A tryptophan on one face of a helix is the most distinctive residue of this site on a bacterial NadR/Ttd14 AAA domain-containing protein. Around it, nonpolar side chains mix with polar and charged ones, and a 64-residue minibinder with two helices lies along this surface. All structures and binding effects described here are computed, and only experiment could confirm them.

The target sequence is: MEEQVKIALLGSHGVGKTTLCYDLAARLKRLDQSVEIVREVARQCPLPLNRQTTLAAQQWILHRQITDELAAANLADVVLCDRSALDNYAYLVARLGPRQELEPLVADWMRGYDALFKVPILQAPRYDGTRDLSEEFQVAIDRQIDELLVHFGSACVRLDPSRRARWPEDILRDVGLGNNPAQFGLFDGPG

The starting binder is: MARRMTREERKARDAKIPQELLDALDEFIDRYSGDREDDKSPEELIAELTDRFRAFLADLDDDD

Modelled complex:
């Protein structure tokens, strides 16, 4: 009996969410689950990101993500979203401040994910301890996502940095799609 | 924490084809990029897009 699960990976840019999505998909396929990945859409935006167009571009990105998630529905046993509506709103808020007219939409959409996982920043300081402006923006977005998760009351599992190699296993166990060792080996139980 | 949608709520939402929303996005881009005589301010075009999405999603909630 088919039961669709919708999972979103949240986190700042450059933390490896896309790679984790592909790792998860490979594991799900070995478990005979079909997967549809909803990719982030920012690079598909037809508007530039400059002072005059930033609000319109960020609005497009948010709304297109929602549309792509709707289109992915019923295409697979598992839908993996590379970013959520909340992540996209975080970039908007970081650049332009909160937009009250958008918050009901984001809040409602966040209720449609079965599970949310926050991917932490793992990057160590450079050898000389310096950090450039792109790293500062990465941290600012990471912080903004944390603040918005509290603001919207969205339950989210935070992936443990010390378990990076095990994150796909941890996610699958949390959502009840873990390994079944009785069938193929000696791994402990399904999730 | 916010209430998660039930399986049945998700299935009802997901059964709708989002072509209406894709059309709204295309119209937004066309009108925003073609800022000629009749186009209103960029802010007004953005508000129209947001209102169309909120109306669409509100209809889904009302059907639940």
């Amino acid at each position: 009996m088919e039961e669709q699960v919708k999972i979103a990976l949240l986190g700042s840019h450059g933390v490896g969410k896309t790679t984790l999505c592909y790792d998860l998909a490979a594991r799900l396929k070995r478990l005979d689950q079909s997967v549809e990945i909803v990719r982030e859409v920012a690079r598909q935006c037809p508007l530039p990101l400059n002072r005059q167009t930033t609000l319109a571009a960020q609005q497009w990105i948010l709304h297109r993500q929602i549309t792509d998630e709707l289109a992915a529905a019923n295409l697979a046993d598992v839908v993996l979203c590379d970013r959520s509506a909340l992540d996209n709103y975080a970039y908007l808020v970081a650049r332009l401040g909160p937009r009250q007219e958008l918050e009901p939409l984001v809040a409602d959409w966040m209720r449609g994910y079965d599970a949310l996982f926050k991917v932490p920043i793992l990057q160590a300081p450079r050898y000389d301890g310096t950090r450039d402006l792109s790293e500062e923006f990465q941290v600012a977005i990471d912080r903004q996502i944390d603040e918005l998760l509290v603001h919207f009351g969205s339950a989210c599992v935070r992936l443990d940095p010390s378990r990076r190699a095990r994150w796909p296993e941890d996610i699958l166990r949390d959502v009840g799609l873990g390994n079944n060792p009785a069938q193929f080996g000696l791994f402990d139980g399904p999730g | 924490m916010a209430r998660r949608m039930t399986r049945e709520e998700r299935k009802a939402r997901d059964a709708k084809i989002p072509q209406e929303l894709l059309d709204a996005l295309d119209e937004f881009i066309d009108r925003y990029s073609g800022d000629r005589e009749d186009d209103k301010s960029p802010e007004e075009l953005i508000a129209e897009l947001t209102d169309r999405f909120r109306a669409f999603l509100a209809d889904l909630d009302d059907d639940d």

Replacements are always made in the binder, and the residues they contact belong to the target. Each design is compared with its parent, the best design up to that point.

The first replacement is L22Y, in the binder's first helix, where the leucine rests against the target's T67. The design ranks far better and becomes the parent. The tyrosine keeps that contact, extends to R64 and donates a hydrogen bond to D68, while the binder's L21 also settles against T67. The likely advantage is a larger side chain that reaches farther across the target helix.

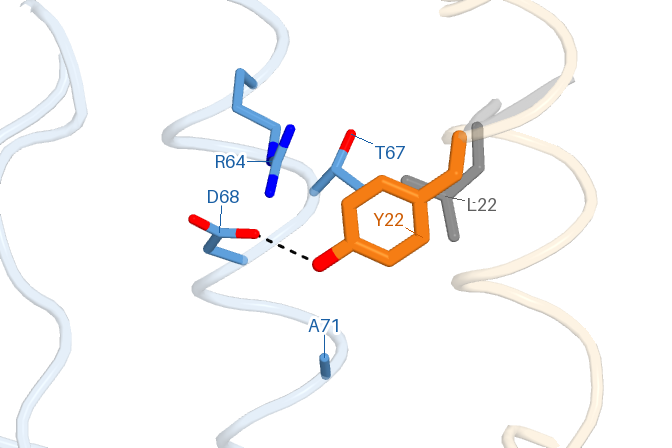
L22Y beside target R64, T67, D68 and A71, with the old side chain in gray, the new one in orange and target residues in blue. Only one of the repeated predictions is pictured each time, with dashes for its possible hydrogen bonds; the text goes by what most predictions agree on, which may be fewer bonds.

K11R+I17A alters two peripheral residues of the first helix: K11 grazes the target's N74, and I17 has no lasting contact. The pair ranks better, and both replacements are carried forward. Neither new side chain engages the target consistently in this model, so the contacts leave the gain unexplained.

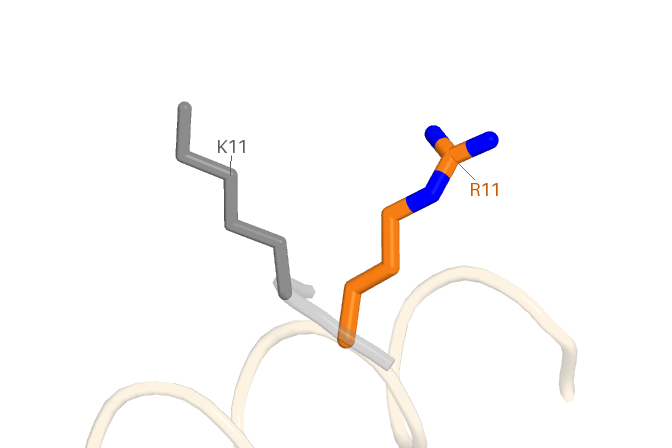
K11R, with the old binder laid onto the new pose and no target residue near enough to draw.

In L21M+Y22F, the leucine being replaced lies on the target's T67, and the tyrosine touches R64, T67 and D68. The ranking hardly moves, and the parent stays. Methionine reaches both T67 and L70, while phenylalanine covers R64, T67 and A71 but cannot hydrogen-bond to D68. That bond therefore seems dispensable, unless the methionine compensates for its loss.

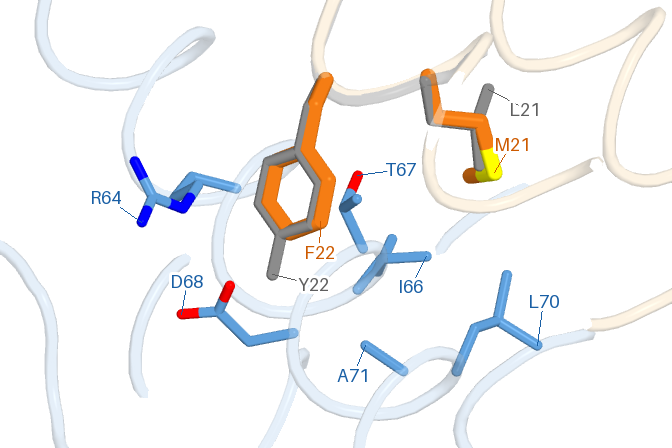
Y22F and L21M with target R64, I66, T67, D68, L70 and A71.

P18A+Y32W+R54Y spans both helices. P18 sits against the target's L70 and A71, Y32 touches L47 and A56 and hydrogen-bonds to the backbone of Q52, and R54 leans on L105. This design ranks level with the parent and is not kept. Alanine and tryptophan preserve the nonpolar contacts, although the bond to Q52 is lost, and Y54 adds P104. The larger rings appear to offer no net benefit.

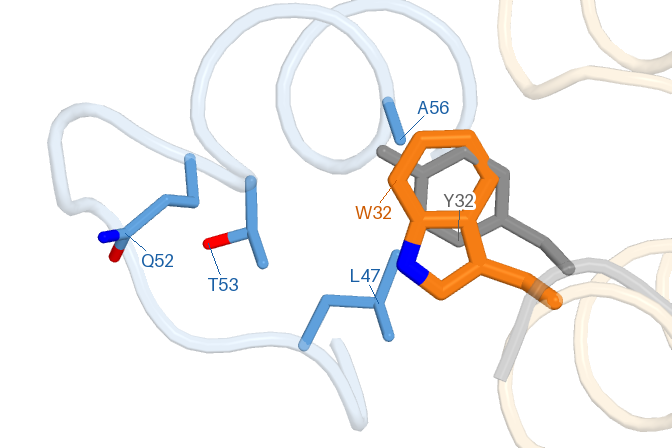
Y32W with target L47, Q52, T53 and A56.

Y22R+F56S replaces the tyrosine that meets the target's R64, T67 and D68, together with a second-helix phenylalanine that only brushes L70. It ranks about the same, leaving the parent in place. R22 makes just glancing contact with T67 and A71, and S56 has no regular partner. The contacts do not explain this tolerance, but position 22 evidently need not be aromatic, and arginine at least shares tyrosine's long reach.

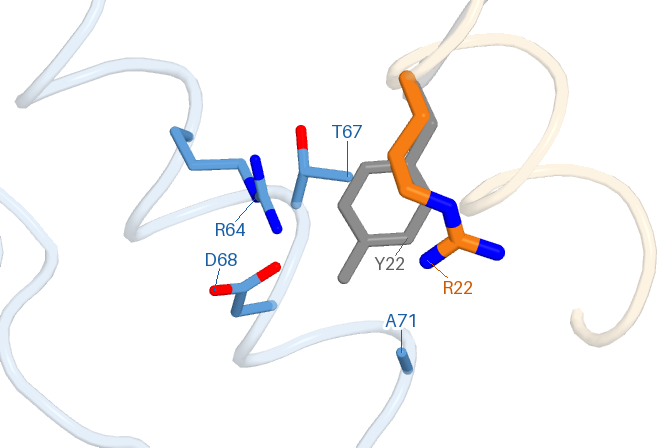
Y22R with target R64, T67, D68 and A71.

L21S+L57A shortens a leucine in each helix, the first lying against the target's T67 and the second against W109. The result ranks far worse and is discarded. Serine still touches T67 and hydrogen-bonds to it, and alanine lies near D108 and W109. Small side chains bury less nonpolar surface, which probably outweighs the new polar contact, though the loss cannot be assigned to either position alone.

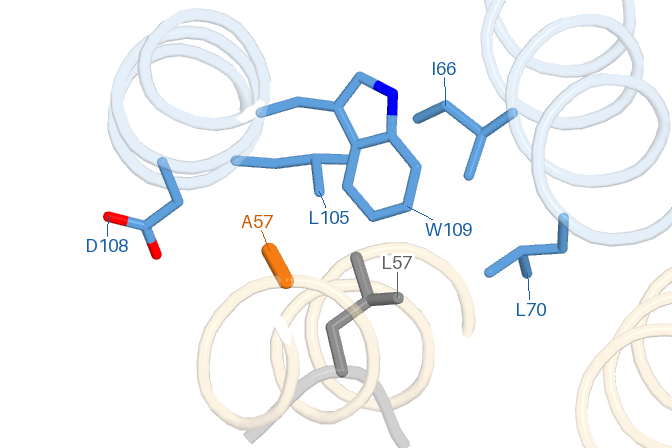
L57A with target I66, L70, L105, D108 and W109.

F28A removes a first-helix ring that rests on the target's A56 and W60. On its own, this replacement ranks worse, so the phenylalanine stays. Alanine no longer reaches the target, and the binder's I46 and T50 lose their respective contacts with A56 and Q59. The ring probably both covers the tryptophan and helps seat the second helix.

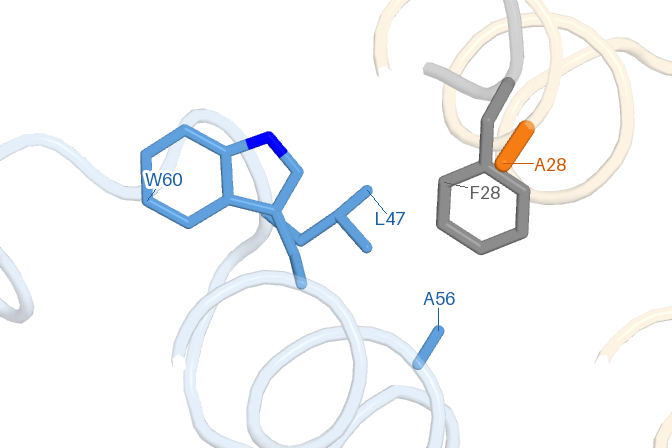
F28A with target L47, A56 and W60.

L25F+L49A+F53W reworks the binder residues surrounding the target's H63. All three touch that histidine, with L25 also meeting W60 and R64, and F53 meeting I66. The design ranks far worse and is dropped. The prediction gives no reliable placement for the binder, so new contacts cannot be read. Enlarging two central side chains while shrinking another may spoil the fit to the target or between the binder's own helices.

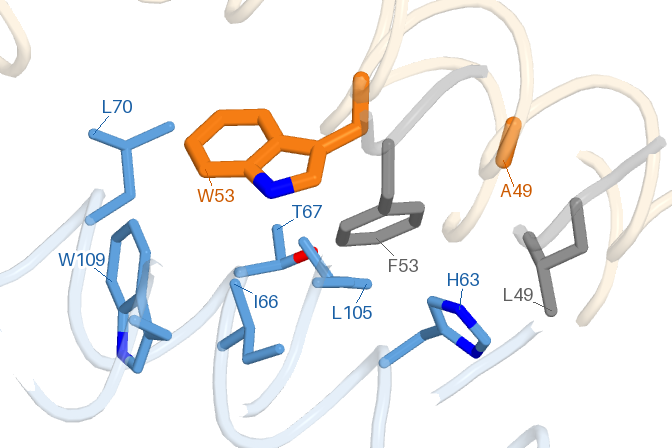
F53W and L49A with target H63, I66, T67, L70, L105 and W109.

L60M changes a leucine late in the second helix that skims the target's L70. The ranking is essentially unchanged, and the leucine is retained. Methionine makes fuller contact with L70, but exchanging one medium-sized nonpolar side chain for another seems to matter little at this edge.

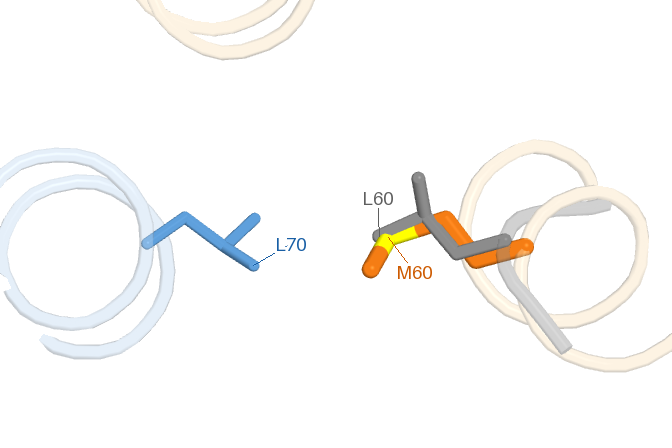
L60M with target L70.

Y22I+L25S+T50S puts smaller residues at three interface positions. In the parent, Y22 contacts the target's R64, T67 and D68, L25 lies across W60, H63 and R64, and T50 hydrogen-bonds to Q59 and touches L102. This combination ranks worse and is set aside. The binder shifts, with I22 touching only T67, S25 scarcely reaching W60, and S50 bonding to the backbone of E101. Reduced coverage of the target helix is a plausible cause, though no single replacement is isolated.

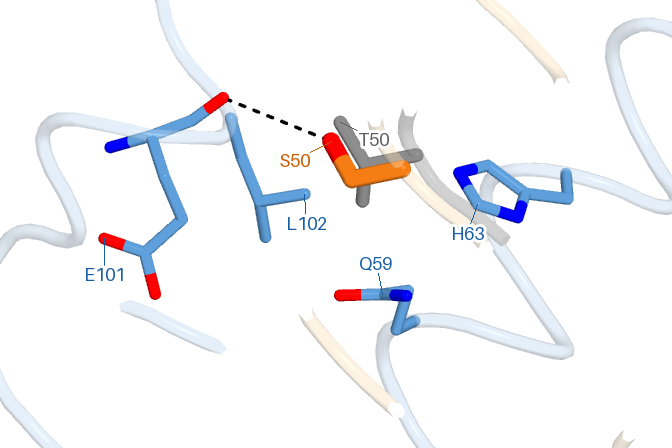
T50S with target Q59, H63, E101 and L102.

In I29H+I46R+D61K, the old I29 touches the target's P46, L47 and W60, I46 lies against L55, A56 and Q59, and D61 has no persistent partner. The design ranks better, making it the new parent. H29 keeps P46 and L47, and K61 remains free. R46 preserves the isoleucine's contacts and adds a backbone hydrogen bond to Q59, despite the like charge of the target's R99 nearby. The binder's T50 also gains a bond to H63. These bonds may help, as may the added positive charge facing a target with many acidic residues, but the contributions cannot be separated.

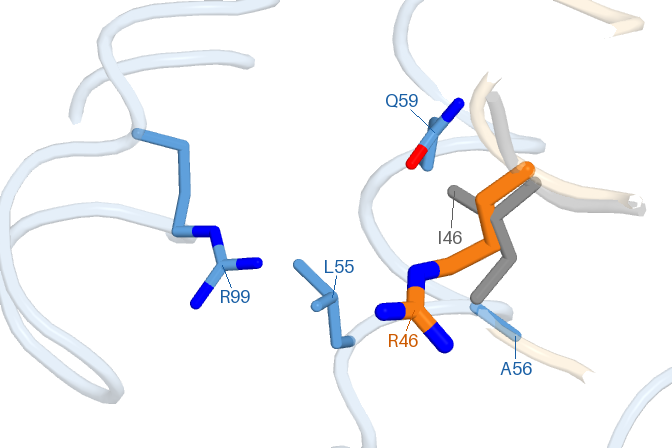
I46R with target L55, A56, Q59 and R99.

A15M+F28V+H29N falls entirely within the first helix. A15 lightly touches the target's N74, F28 covers A56 and W60, and H29 adjoins P46 and L47. It ranks far worse, and the parent stands. Neither methionine nor valine holds a target contact, although N29 touches P46 and hydrogen-bonds to W60. The binder's T50 loses its bond to H63, and R54 leaves P104 and L105. Removal of the ring at 28 is a likely contributor, given F28A, but the other replacements may add to the loss.

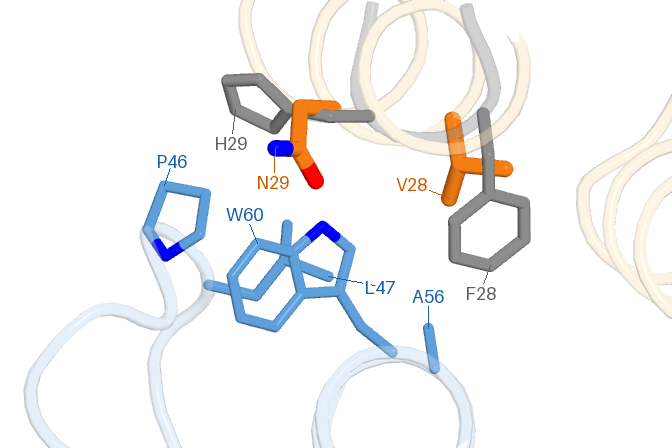
H29N and F28V with target P46, L47, A56 and W60.

R10H+A15E+F53Y involves an arginine with no stable contact, the alanine near the target's N74, and the phenylalanine against H63 and I66. No clear difference in rank emerges, and none of the three is adopted. H10 stays unengaged and E15 only grazes N74. Y53 preserves the ring's contacts while hydrogen-bonding to T67 and the backbone of H63. There seems to be room for a hydroxyl here, with no evident reward for it.

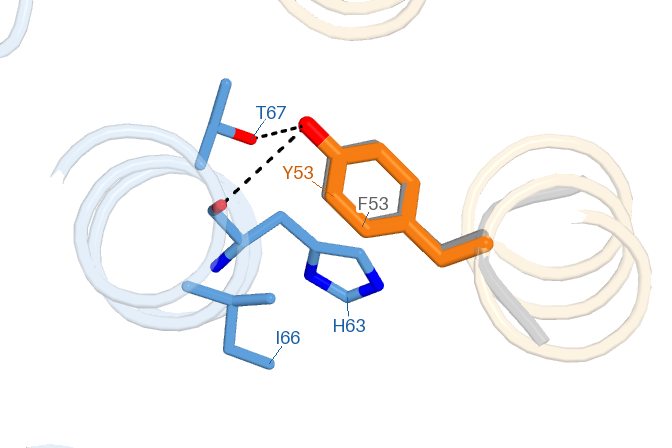
F53Y with target H63, I66 and T67.

L21Y+L60W substitutes aromatic residues for the leucine on the target's T67 and the leucine at the fringe of L70. The pair ranks far worse and is rejected. Y21 touches T67 and L70, much as methionine did, while W60 of the binder finds no consistent partner. The contacts alone do not account for the drop; one or both rings may be too bulky for positions that accommodate leucine or methionine.

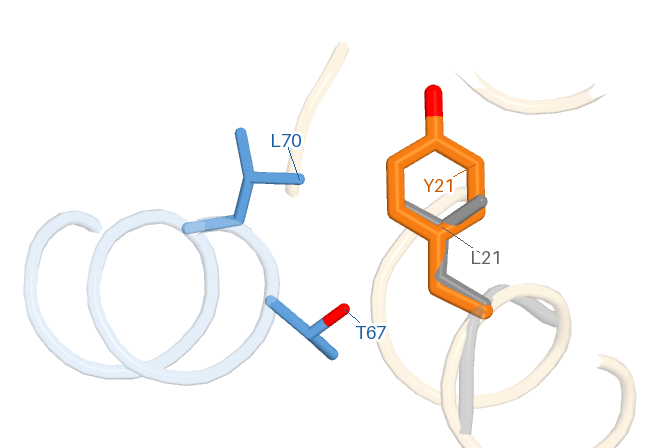
L21Y with target T67 and L70.

D14Y+P18A replaces an aspartate whose backbone hydrogen-bonds to the target's N74 and the proline against L70 and A71. This design ranks better and takes over as parent. Tyrosine lies on L70 and A73, and alanine keeps the proline's contacts. Nearby, the binder's R7 gains a salt bridge with D77 and a bond to the backbone of A76, and R10 bonds to N74. A ring probably suits this nonpolar patch better than a carboxylate, and alanine may regularize the helix. P18A appeared earlier without a net gain, which points toward the tyrosine without isolating it.

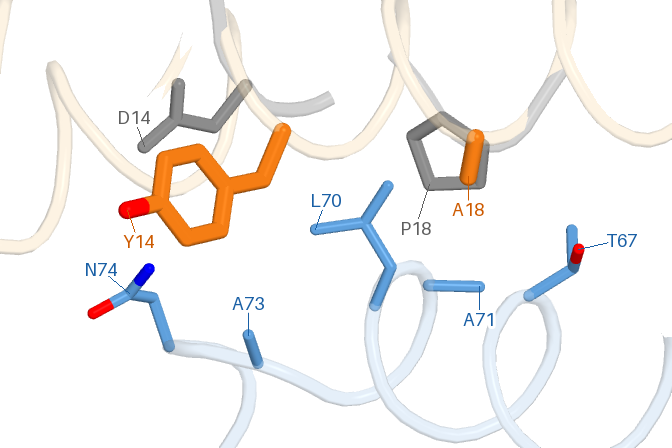
P18A and D14Y with target T67, L70, A71, A73 and N74.

D23K reverses the charge of a first-helix residue that has no sustained target contact. It ranks on a par with the parent, which is kept. The lysine is equally unengaged, suggesting that charge at this position matters little.

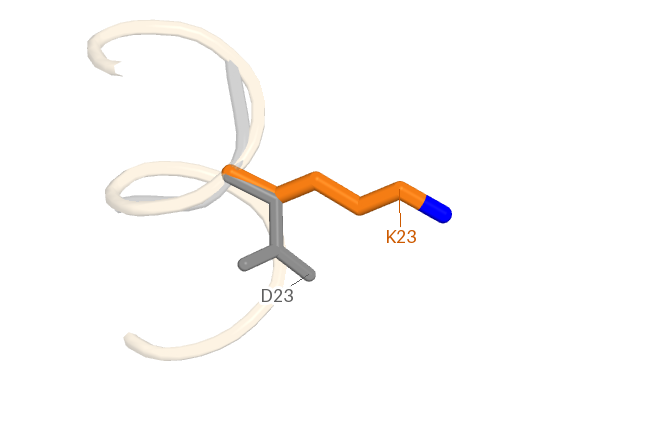
D23K, with no target residue close enough to be drawn.

A15K lengthens an alanine that, in the current parent, lies clear of the target. The rank again stays much the same, and the replacement is not retained. Lysine finds no partner either, as expected if the position faces mainly solvent.

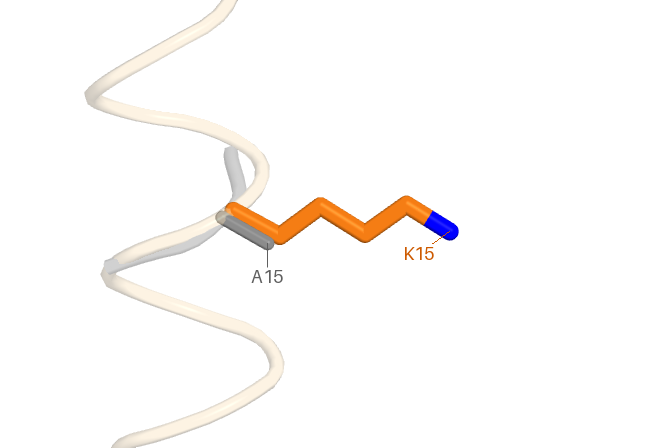
A15K, with no target residue within drawing range.

The best design overall carries K11R+D14Y+I17A+P18A+L22Y+I29H+I46R+D61K. It ranks far better than the starting binder, and its interface is predicted with confidence.

Its sequence is: MARRMTREERRARYAKAAQELYDALDEFHDRYSGDREDDKSPEELRAELTDRFRAFLADLKDDD

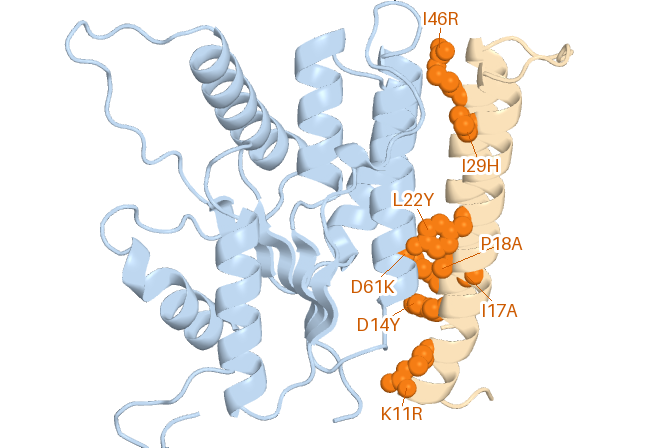
The final complex, with the target in pale blue, the binder in pale orange and side chains that differ from the start as orange spheres.

The predictions favor a binder that covers the target helix from L55 to A73 with closely fitted, largely nonpolar side chains. Binder position 28 is best left as phenylalanine, over the target's A56 and W60. Position 22 favors a long side chain near T67: tyrosine has the clearest support, while phenylalanine and arginine hold level in combination with other replacements. The binder's L25, L49 and F53 surround the target's H63, with tyrosine tolerated at 53. Leucine or methionine suits positions 21 and 60, and leucine at 57 meets the target's W109.

Toward the ends of the interface, the favored design places Y14 and A18 against the target's L70, and R7, R10 and R11 by the loop from N74 to D77. At the opposite end, H29 meets the target's P46 and L47, while R46 and T50 hydrogen-bond to Q59. Lysine at 15 or 23 makes little difference. The predictions argue against shrinking F28 and, on the evidence of combined replacements, against trimming the leucines at 21, 25, 49 and 57 or introducing bulkier rings at 21, 25, 53 and 60. An added hydrogen bond is not expected to make up reliably for lost nonpolar fit.